Interviewer: The starting design is a 92-residue minibinder against homocitrate synthase NifV from Sporomusaceae.

Target: MGTSIRYMDQTLGEGMKKGLPAAVISLMAQELSNLPVAGMDISFAQLTEYEHALAGFRQLLRVRVSSSVQEIAAVYSRGVASVTFIYEHSSGRTITAELENALNKALQLGMKSSLAITNASVLSVEEVTTIIQQIRGAGLDSLIYCDSSSRFDPFMAFAAISEIKKRISCSLEFHGGNQFGLATANALSAIQAGAQRIGTAVAGVGTPGCAAWEEVLLSNRFLLERPVELNDGLAKRCAVILAAMEEELAVDKAVIGDNIFAHESGLHIFGIQKDPRIYEPFPPEAVGLERYLIVGRHSGTTSLQIVLQEQGIQVHSTVLQRMLKQVRQAVLTRKRPLRSAEVLELCLSGQAV

Starting binder: GGKERKRGERLLKRMKRAAKRFKRLEKKGKLKLFPNSKKFFRKFKRLMRVLEAAIDMKNEERREKILERYLDFFEETAKKMERLLKIVERWG

Modelled complex:
Amino acid sequence: MGTSIRYMDQTLGEGMKKGLPAAVISLMAQELSNLPVAGMDISFAQLTEYEHALAGFRQLLRVRVSSSVQEIAAVYSRGVASVTFIYEHSSGRTITAELENALNKALQLGMKSSLAITNASVLSVEEVTTIIQQIRGAGLDSLIYCDSSSRFDPFMAFAAISEIKKRISCSLEFHGGNQFGLATANALSAIQAGAQRIGTAVAGVGTPGCAAWEEVLLSNRFLLERPVELNDGLAKRCAVILAAMEEELAVDKAVIGDNIFAHESGLHIFGIQKDPRIYEPFPPEAVGLERYLIVGRHSGTTSLQIVLQEQGIQVHSTVLQRMLKQVRQAVLTRKRPLRSAEVLELCLSGQAV
Amino acid sequence: GGKERKRGERLLKRMKRAAKRFKRLEKKGKLKLFPNSKKFFRKFKRLMRVLEAAIDMKNEERREKILERYLDFFEETAKKMERLLKIVERWG
Repeated sequence: MGTSIRYMDQTLGEGMKKGLPAAVISLMAQELSNLPVAGMDISFAQLTEYEHALAGFRQLLRVRVSSSVQEIAAVYSRGVASVTFIYEHSSGRTITAELENALNKALQLGMKSSLAITNASVLSVEEVTTIIQQIRGAGLDSLIYCDSSSRFDPFMAFAAISEIKKRISCSLEFHGGNQFGLATANALSAIQAGAQRIGTAVAGVGTPGCAAWEEVLLSNRFLLERPVELNDGLAKRCAVILAAMEEELAVDKAVIGDNIFAHESGLHIFGIQKDPRIYEPFPPEAVGLERYLIVGRHSGTTSLQIVLQEQGIQVHSTVLQRMLKQVRQAVLTRKRPLRSAEVLELCLSGQAV
Repeated sequence: GGKERKRGERLLKRMKRAAKRFKRLEKKGKLKLFPNSKKFFRKFKRLMRVLEAAIDMKNEERREKILERYLDFFEETAKKMERLLKIVERWG
């Protein structure tokens, strides 16, 4: 692929979900606008609530809308040129005519329209194809394949995206949930399968979070050998954004000061990092590449979820946070990151080996 | 012989003990914070029945070959269930 991957930012919307003050949201938007992201995703309600804070950034916004002609007109009147329509298959009823009218209205206004299939990962390829065919001719800018329930491992992500890519003519965009710490790995697999756009957030922030923007960016450069434009301000801007969200910086994350080229993402691939000539394509079965996972003070959710998923274990977020507290304490005591096996043993027995 | 059959019988006993532990935790309401645990247990019970059927095969030579091929898989499955049980017991 000669085309750069386009990143659709989720960080701004997550900040708004936390109820951050308008001035803080404006600061975040300013810093995000200076990162190589293609747009910033928010909801219509968020656009309305933060209208003044967003005044300088409306051309970078993509706004989630209902199938309401009135909402589309309202978004357009606020100077936003890009919208996302949400398709929820769980309704048991297709609102095809209403959605078609809304898509036609957006097209009439010259807006870019994307369609997000929520929980697409619970559907077969045939079911997703059927949905796509119902809206054929709508002039979509992108189809957004969502793994909202975080069902995917990287192999499943590769397989699903490969099949969907064969069946669409617009850009394919992948958004994966991070409930089990696999969103970044799944994003990389989706890219290798032909996805051109990825939903990401700085450090993967959110509830439950998504792919870590800086980790995907750097992995594309150094592991997948894709052309990626880097700049010296990346780590500093990420630090400002995370501080604005009241997030502590992880010592082991790629977003640490002036050492961003010397430190890998939260996914350390031993051996590859020591010799760039050993770089290999990131395979769909990259679960083995996650065997040596860095669990730092702030990034442990991703690593912990991966370790538990390898055992077939899902835990409620309250349990995950309790486990994470103990993992973080072990990291502080040992003054080094823990390997996956050490994390697992801590969860099983309370003792890190 | 019965070398692999004897190993299979010991493993089936181990799996049955794990299943009893799971049912106790379920009755105590300890599983509500572990959403995939019931799905995993259904698969675990199905695999126990497969192992039991393999152990009970009458053709000794075929039984030993099948068990030799698959007992490591059943043992790993038992280990995963035991790890789940430890997690539930500690954190539930």

How does it sit?

Designer: The binder's loop from L33 to N36 runs along target residues G312 to H316, hydrogen bonding to their backbone. The end of binder helix 3 lies alongside, with I87 and W91 against a largely nonpolar target patch that includes I313, V319, M323, C347 and L348. All structures and binding effects here are computed predictions, not experimental findings. This design is our first reference, and any design that improves on the reference replaces it.

Interviewer: Take K86Y, R90H and W91Y together. Binder K86 rests on target L348, R90 hydrogen bonds to Q326, and W91 touches V319, R322, M323, Q326 and C347. Which way does affinity move?

Designer: Downward, in the prediction. No reliable pose emerges, so there are no new contacts to read. Disturbing the well-connected W91 is a plausible cause, but the mutations cannot be separated here.

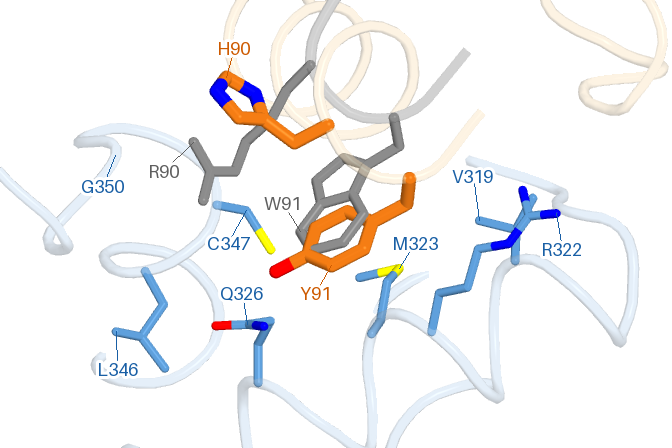
W91Y and R90H near target V319, M323, Q326 and C347, with old side chains gray, new ones orange and target residues blue. These views use one predicted model apiece and draw its polar contacts as dashes; the discussion ignores those that don't recur across predictions.

Interviewer: I87F and W91F put phenylalanine at both positions on that patch, where binder I87 touches target I313, M323, C347 and L348. Keep, cut or indifferent?

Designer: Cut; predicted binding is far worse. The binder again cannot be placed with confidence. A rigid ring may crowd position 87, and phenylalanine at 91 lacks tryptophan's breadth and hydrogen-bonding NH. Either could contribute.

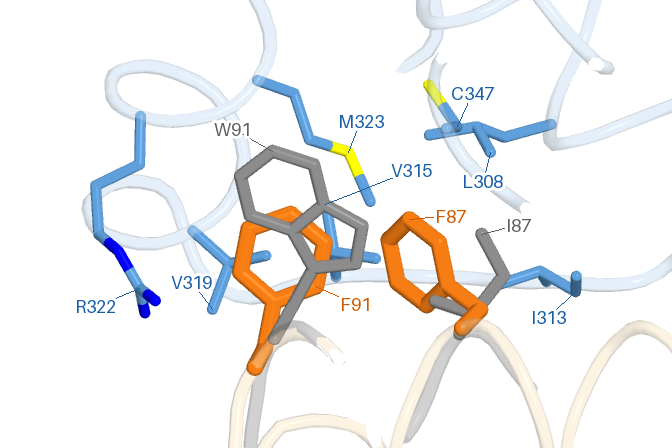
W91F and I87F, laid onto the earlier pose, near target I313, V319, M323 and C347.

Interviewer: R69Y changes a helix 3 residue with no stable target contact. Tighter, looser or the same?

Designer: About the same, as modelled. The pose shifts, but tyrosine finds no lasting partner either, which probably explains the flat result. R69 stays.

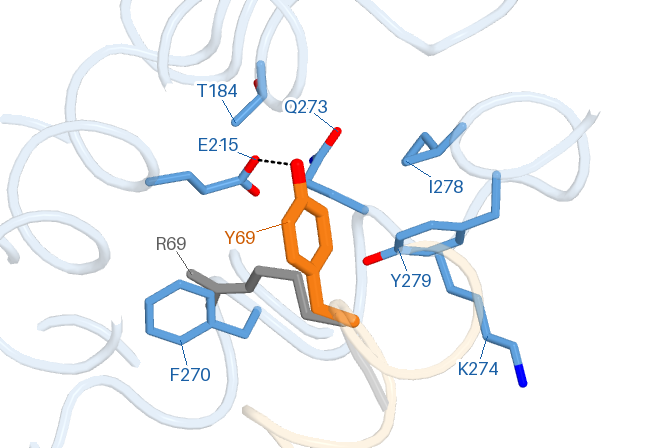
R69Y, with the old binder laid onto the new pose, near target F270, Q273 and K274.

Interviewer: Binder R83 hydrogen bonds to target Q311 and leans on L348. True or false: with R83K, the design binds less well than the reference.

Designer: False; it is predicted to bind about as well. Lysine preserves both interactions and also rests against Q311, so one long, positive side chain seems to substitute for the other. The reference is unchanged.

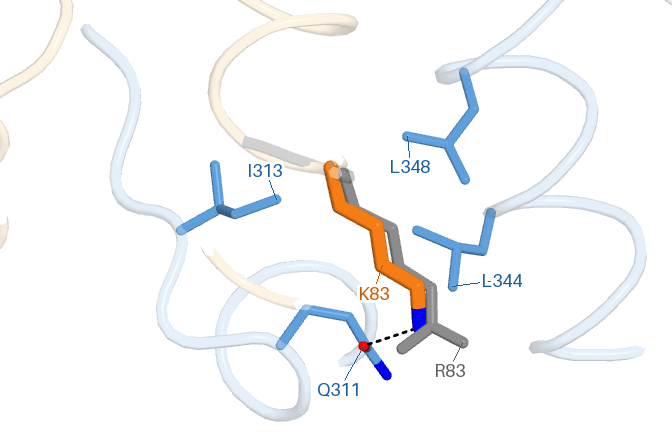
R83K beside target Q311, I313, L344 and L348.

Interviewer: F40, in binder helix 2, has no consistent contact with the target. Does F40M gain or lose affinity?

Designer: It gains predicted affinity and becomes the reference. M40 settles against target G312 and I313, perhaps because a flexible side chain reaches a surface the ring cannot. The pose shifts too: binder R90 now meets target S349, while I87 leaves M323.

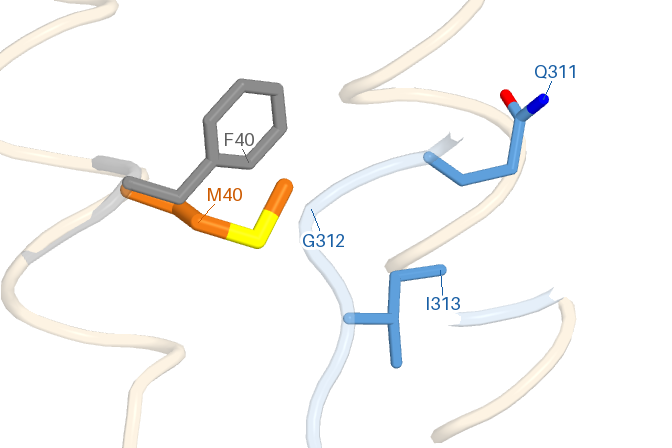
F40M, with the old binder laid onto the new pose, beside target Q311, G312 and I313.

Interviewer: With M40 in place, consider W91Y alone. The tryptophan spans target V319, R322, M323, Q326 and C347, and hydrogen bonds to the C347 backbone. Where does affinity go?

Designer: Downward, as computed, so W91 stays. Tyrosine touches the same residues but hydrogen bonds to Q326 instead of C347. In the shifted pose, binder I87 regains M323, while R90 loses its bond to Q326. I infer that tryptophan places its donor better and leaves Q326 available to R90.

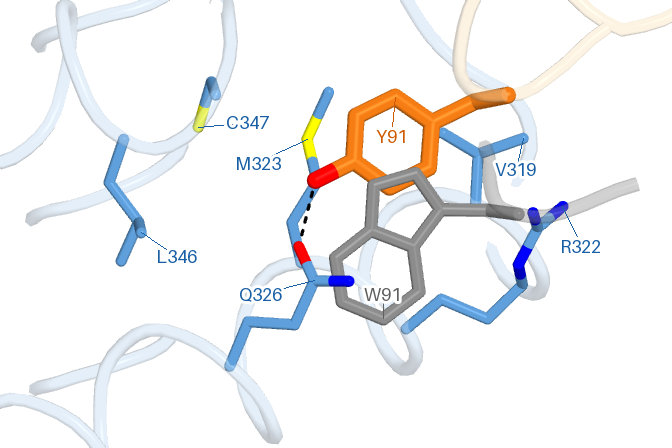
W91Y among target V319, R322, M323, Q326 and C347.

Interviewer: P35, in the binder loop, lies against target Q314 and V315. What is your call on P35T: keep, cut or indifferent?

Designer: Cut; modelled binding worsens. The pose shifts, and T35 makes a main-chain hydrogen bond with Q314 but gives up proline's packing. The ring probably supplies both a snug surface and a stiffer loop, which the new bond does not make up for.

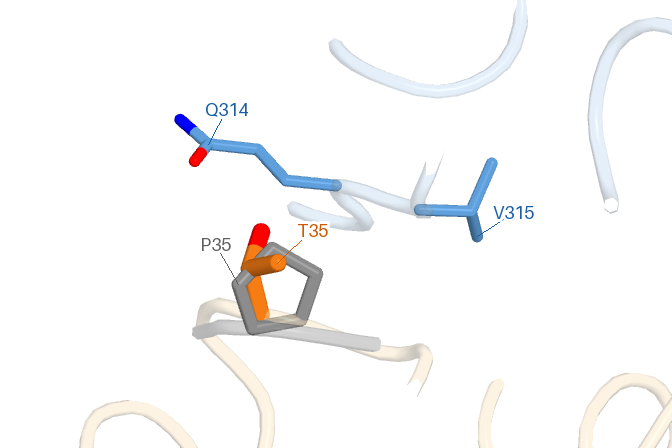
P35T, with the old binder laid onto the new pose, beside target Q314 and V315.

Interviewer: R83G removes the side chain that reaches target Q311 and L348. Your verdict: tighter, looser or the same?

Designer: Looser, by prediction, so it is dropped. The binder shifts, the Q311 bond disappears, and glycine only grazes target I313 and L348. Those losses may be compounded by glycine's tendency to destabilize helices.

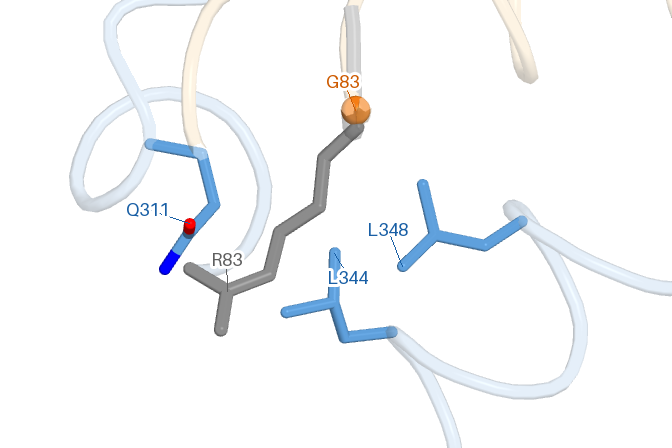
R83G near target Q311, L344 and L348.

Interviewer: Now combine R46V in helix 2 with D72S and W91Y in helix 3. R46 and D72 have no regular target partners, while W91 covers the patch around target M323. True or false: this binds less well than the reference.

Designer: True, according to the prediction, and the reference stands. V46 and S72 find no partners either. The pose shifts, Y91 again trades the C347 bond for Q326, and binder R90 again loses Q326. The resemblance to W91Y alone suggests that the tyrosine is enough to explain the decline.

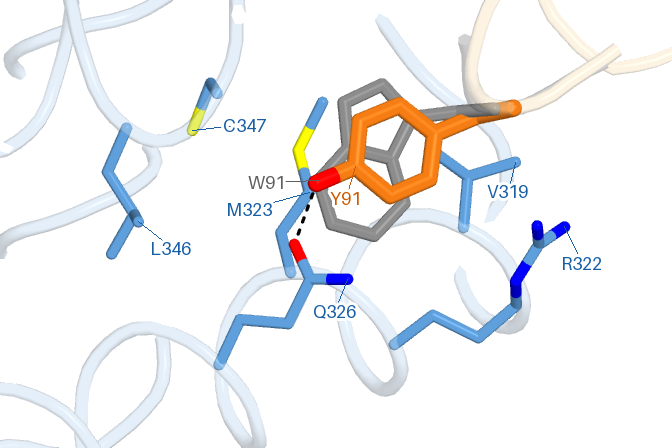
W91Y, with the old binder laid onto the new pose, near target M323, Q326 and C347.

Interviewer: R69I and R83N replace two binder arginines, the first without a stable contact, the second touching target Q311 and L348. Is affinity gained or lost?

Designer: Gained, in the model, and both mutations join M40 in the reference. N83 keeps the Q311 bond and L348 contact with a shorter, neutral side chain. The pose shifts, bringing binder I69 to target Q192, K43 to F180 and F73 to A185. Either mutation could be responsible.

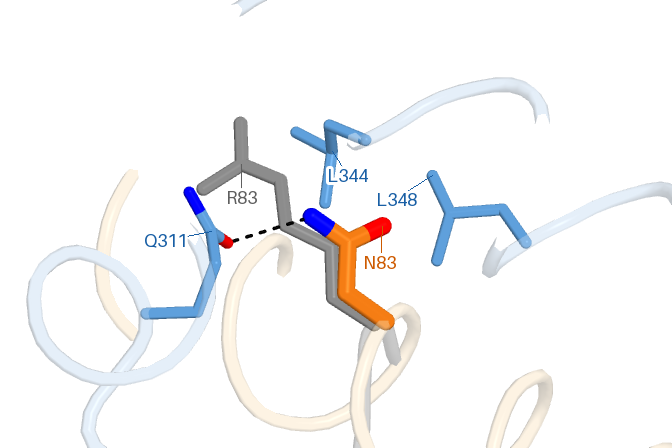
R83N, with the old binder laid onto the new pose, beside target Q311, L344 and L348.

Interviewer: Consider I69Y, I87L and G92S. In the reference, binder I69 touches target Q192, I87 touches C347 and L348, and the terminal G92 has no settled contact. Which way does affinity move?

Designer: Upward, as predicted, making this the reference. L87 reaches target I313 and M323 as well as C347 and L348, while Y69 and S92 hold no lasting contacts. As the pose shifts, binder F34 meets I313 and R90 hydrogen bonds to the backbone of L346 and C347. The contacts with target Q192, F180 and A185 go, as does W91's packing against C347. Leucine branches farther from the backbone than isoleucine and may fit the patch better, but its contribution is not isolated.

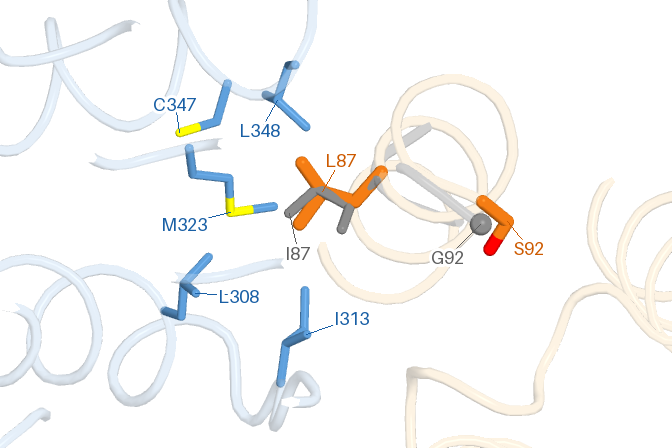
I87L and G92S, with the old binder laid onto the new pose, near target I313, M323, C347 and L348.

Interviewer: N83R restores arginine where asparagine bonds to target Q311 and touches L348. Keep, cut or indifferent?

Designer: Cut; computed binding worsens. Arginine makes the same contacts, so they do not explain the loss, although the binder takes a different pose. This single mutation does show a predicted preference for asparagine in this setting.

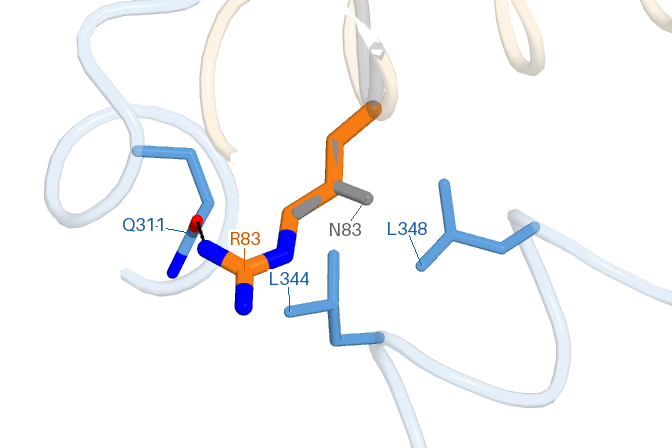
N83R, with the old binder laid onto the new pose, beside target Q311, L344 and L348.

Interviewer: Take N36Q, N83M and R90L. Binder N36 hydrogen bonds to the target backbone at G312 and Q314, N83 to Q311, and R90 to Q326 and the backbone of L346 and C347. Tighter, looser or the same?

Designer: Far looser in the prediction, so none is kept. All those bonds vanish, leaving Q36 resting on Q314, M83 on Q311, I313 and L348, and L90 on L348. The shifted pose also separates binder F34 from target I313, M40 from G312 and L87 from M323. Methionine and leucine cannot replace the donors, and glutamine may be too long for asparagine's geometry, though each mutation's share is unknown.

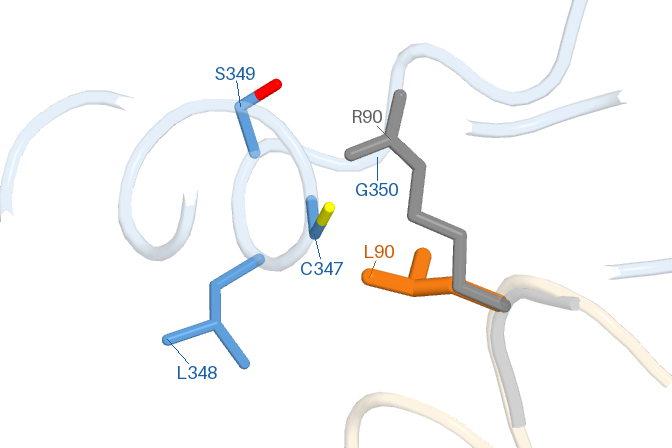
R90L, with the old binder laid onto the new pose, near target C347, L348, S349 and G350.

Interviewer: Binder L33 lies against target H316 and V319 and shares a main-chain hydrogen bond with H316, while K80 in helix 3 rests on Q311. True or false: with L33G and K80S, binding falls below the reference.

Designer: True; it is predicted to bind far less well. G33 keeps the main-chain bond but loses the packing, and S80 only brushes Q311. The pose shifts, parting binder F34 from I313 and L87 from M323. Lost side-chain surface and a floppier loop are likely causes, but neither mutation can be singled out.

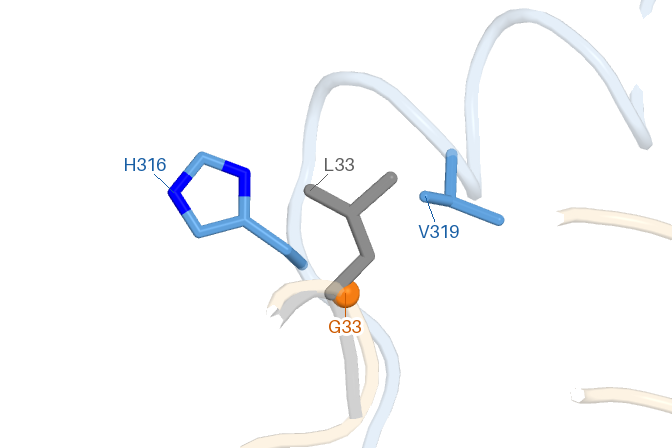
L33G, with the old binder laid onto the new pose, beside target H316 and V319.

Interviewer: Which design comes out best overall?

Designer: The one carrying F40M, R69Y, R83N, I87L and G92S: GGKERKRGERLLKRMKRAAKRFKRLEKKGKLKLFPNSKKMFRKFKRLMRVLEAAIDMKNEERREKILEYYLDFFEETAKKMENLLKLVERWS

It is predicted to bind far better than the start, with a confidently modelled interface. Beyond the loop and the end of helix 3, binder V50 and A53 touch target V240, M57 touches L27, and R62 hydrogen bonds to S26. Binder I66 meets target A23, Y70 meets V24 and L249, and F73 meets E248.

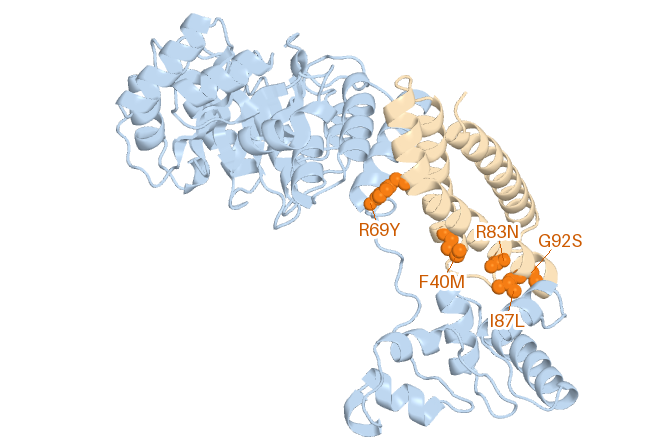
The final complex, with the target pale blue, the binder pale orange and side chains that differ from the start as orange spheres.

Interviewer: What does this target want from a binder?

Designer: Along target G312 to H316, the predictions favor a loop that combines backbone hydrogen bonds with close packing: leucine at binder position 33, phenylalanine at 34, proline at 35 and asparagine at 36, supported by a flexible methionine at 40. On the patch around target M323, they favor an aliphatic side chain at 87, leucine in the best design, and tryptophan at 91. At its rim they favor hydrogen-bond donors, with asparagine at 83 for target Q311 and arginine at 90 for Q326 and the nearby backbone.

They disfavor tyrosine at 91, threonine at 35, and glycine or a return to arginine at 83. With less certainty about individual mutations, they also argue against phenylalanines at 87 and 91, trimming 33 and 80, and giving up the hydrogen bonds at 36, 83 and 90.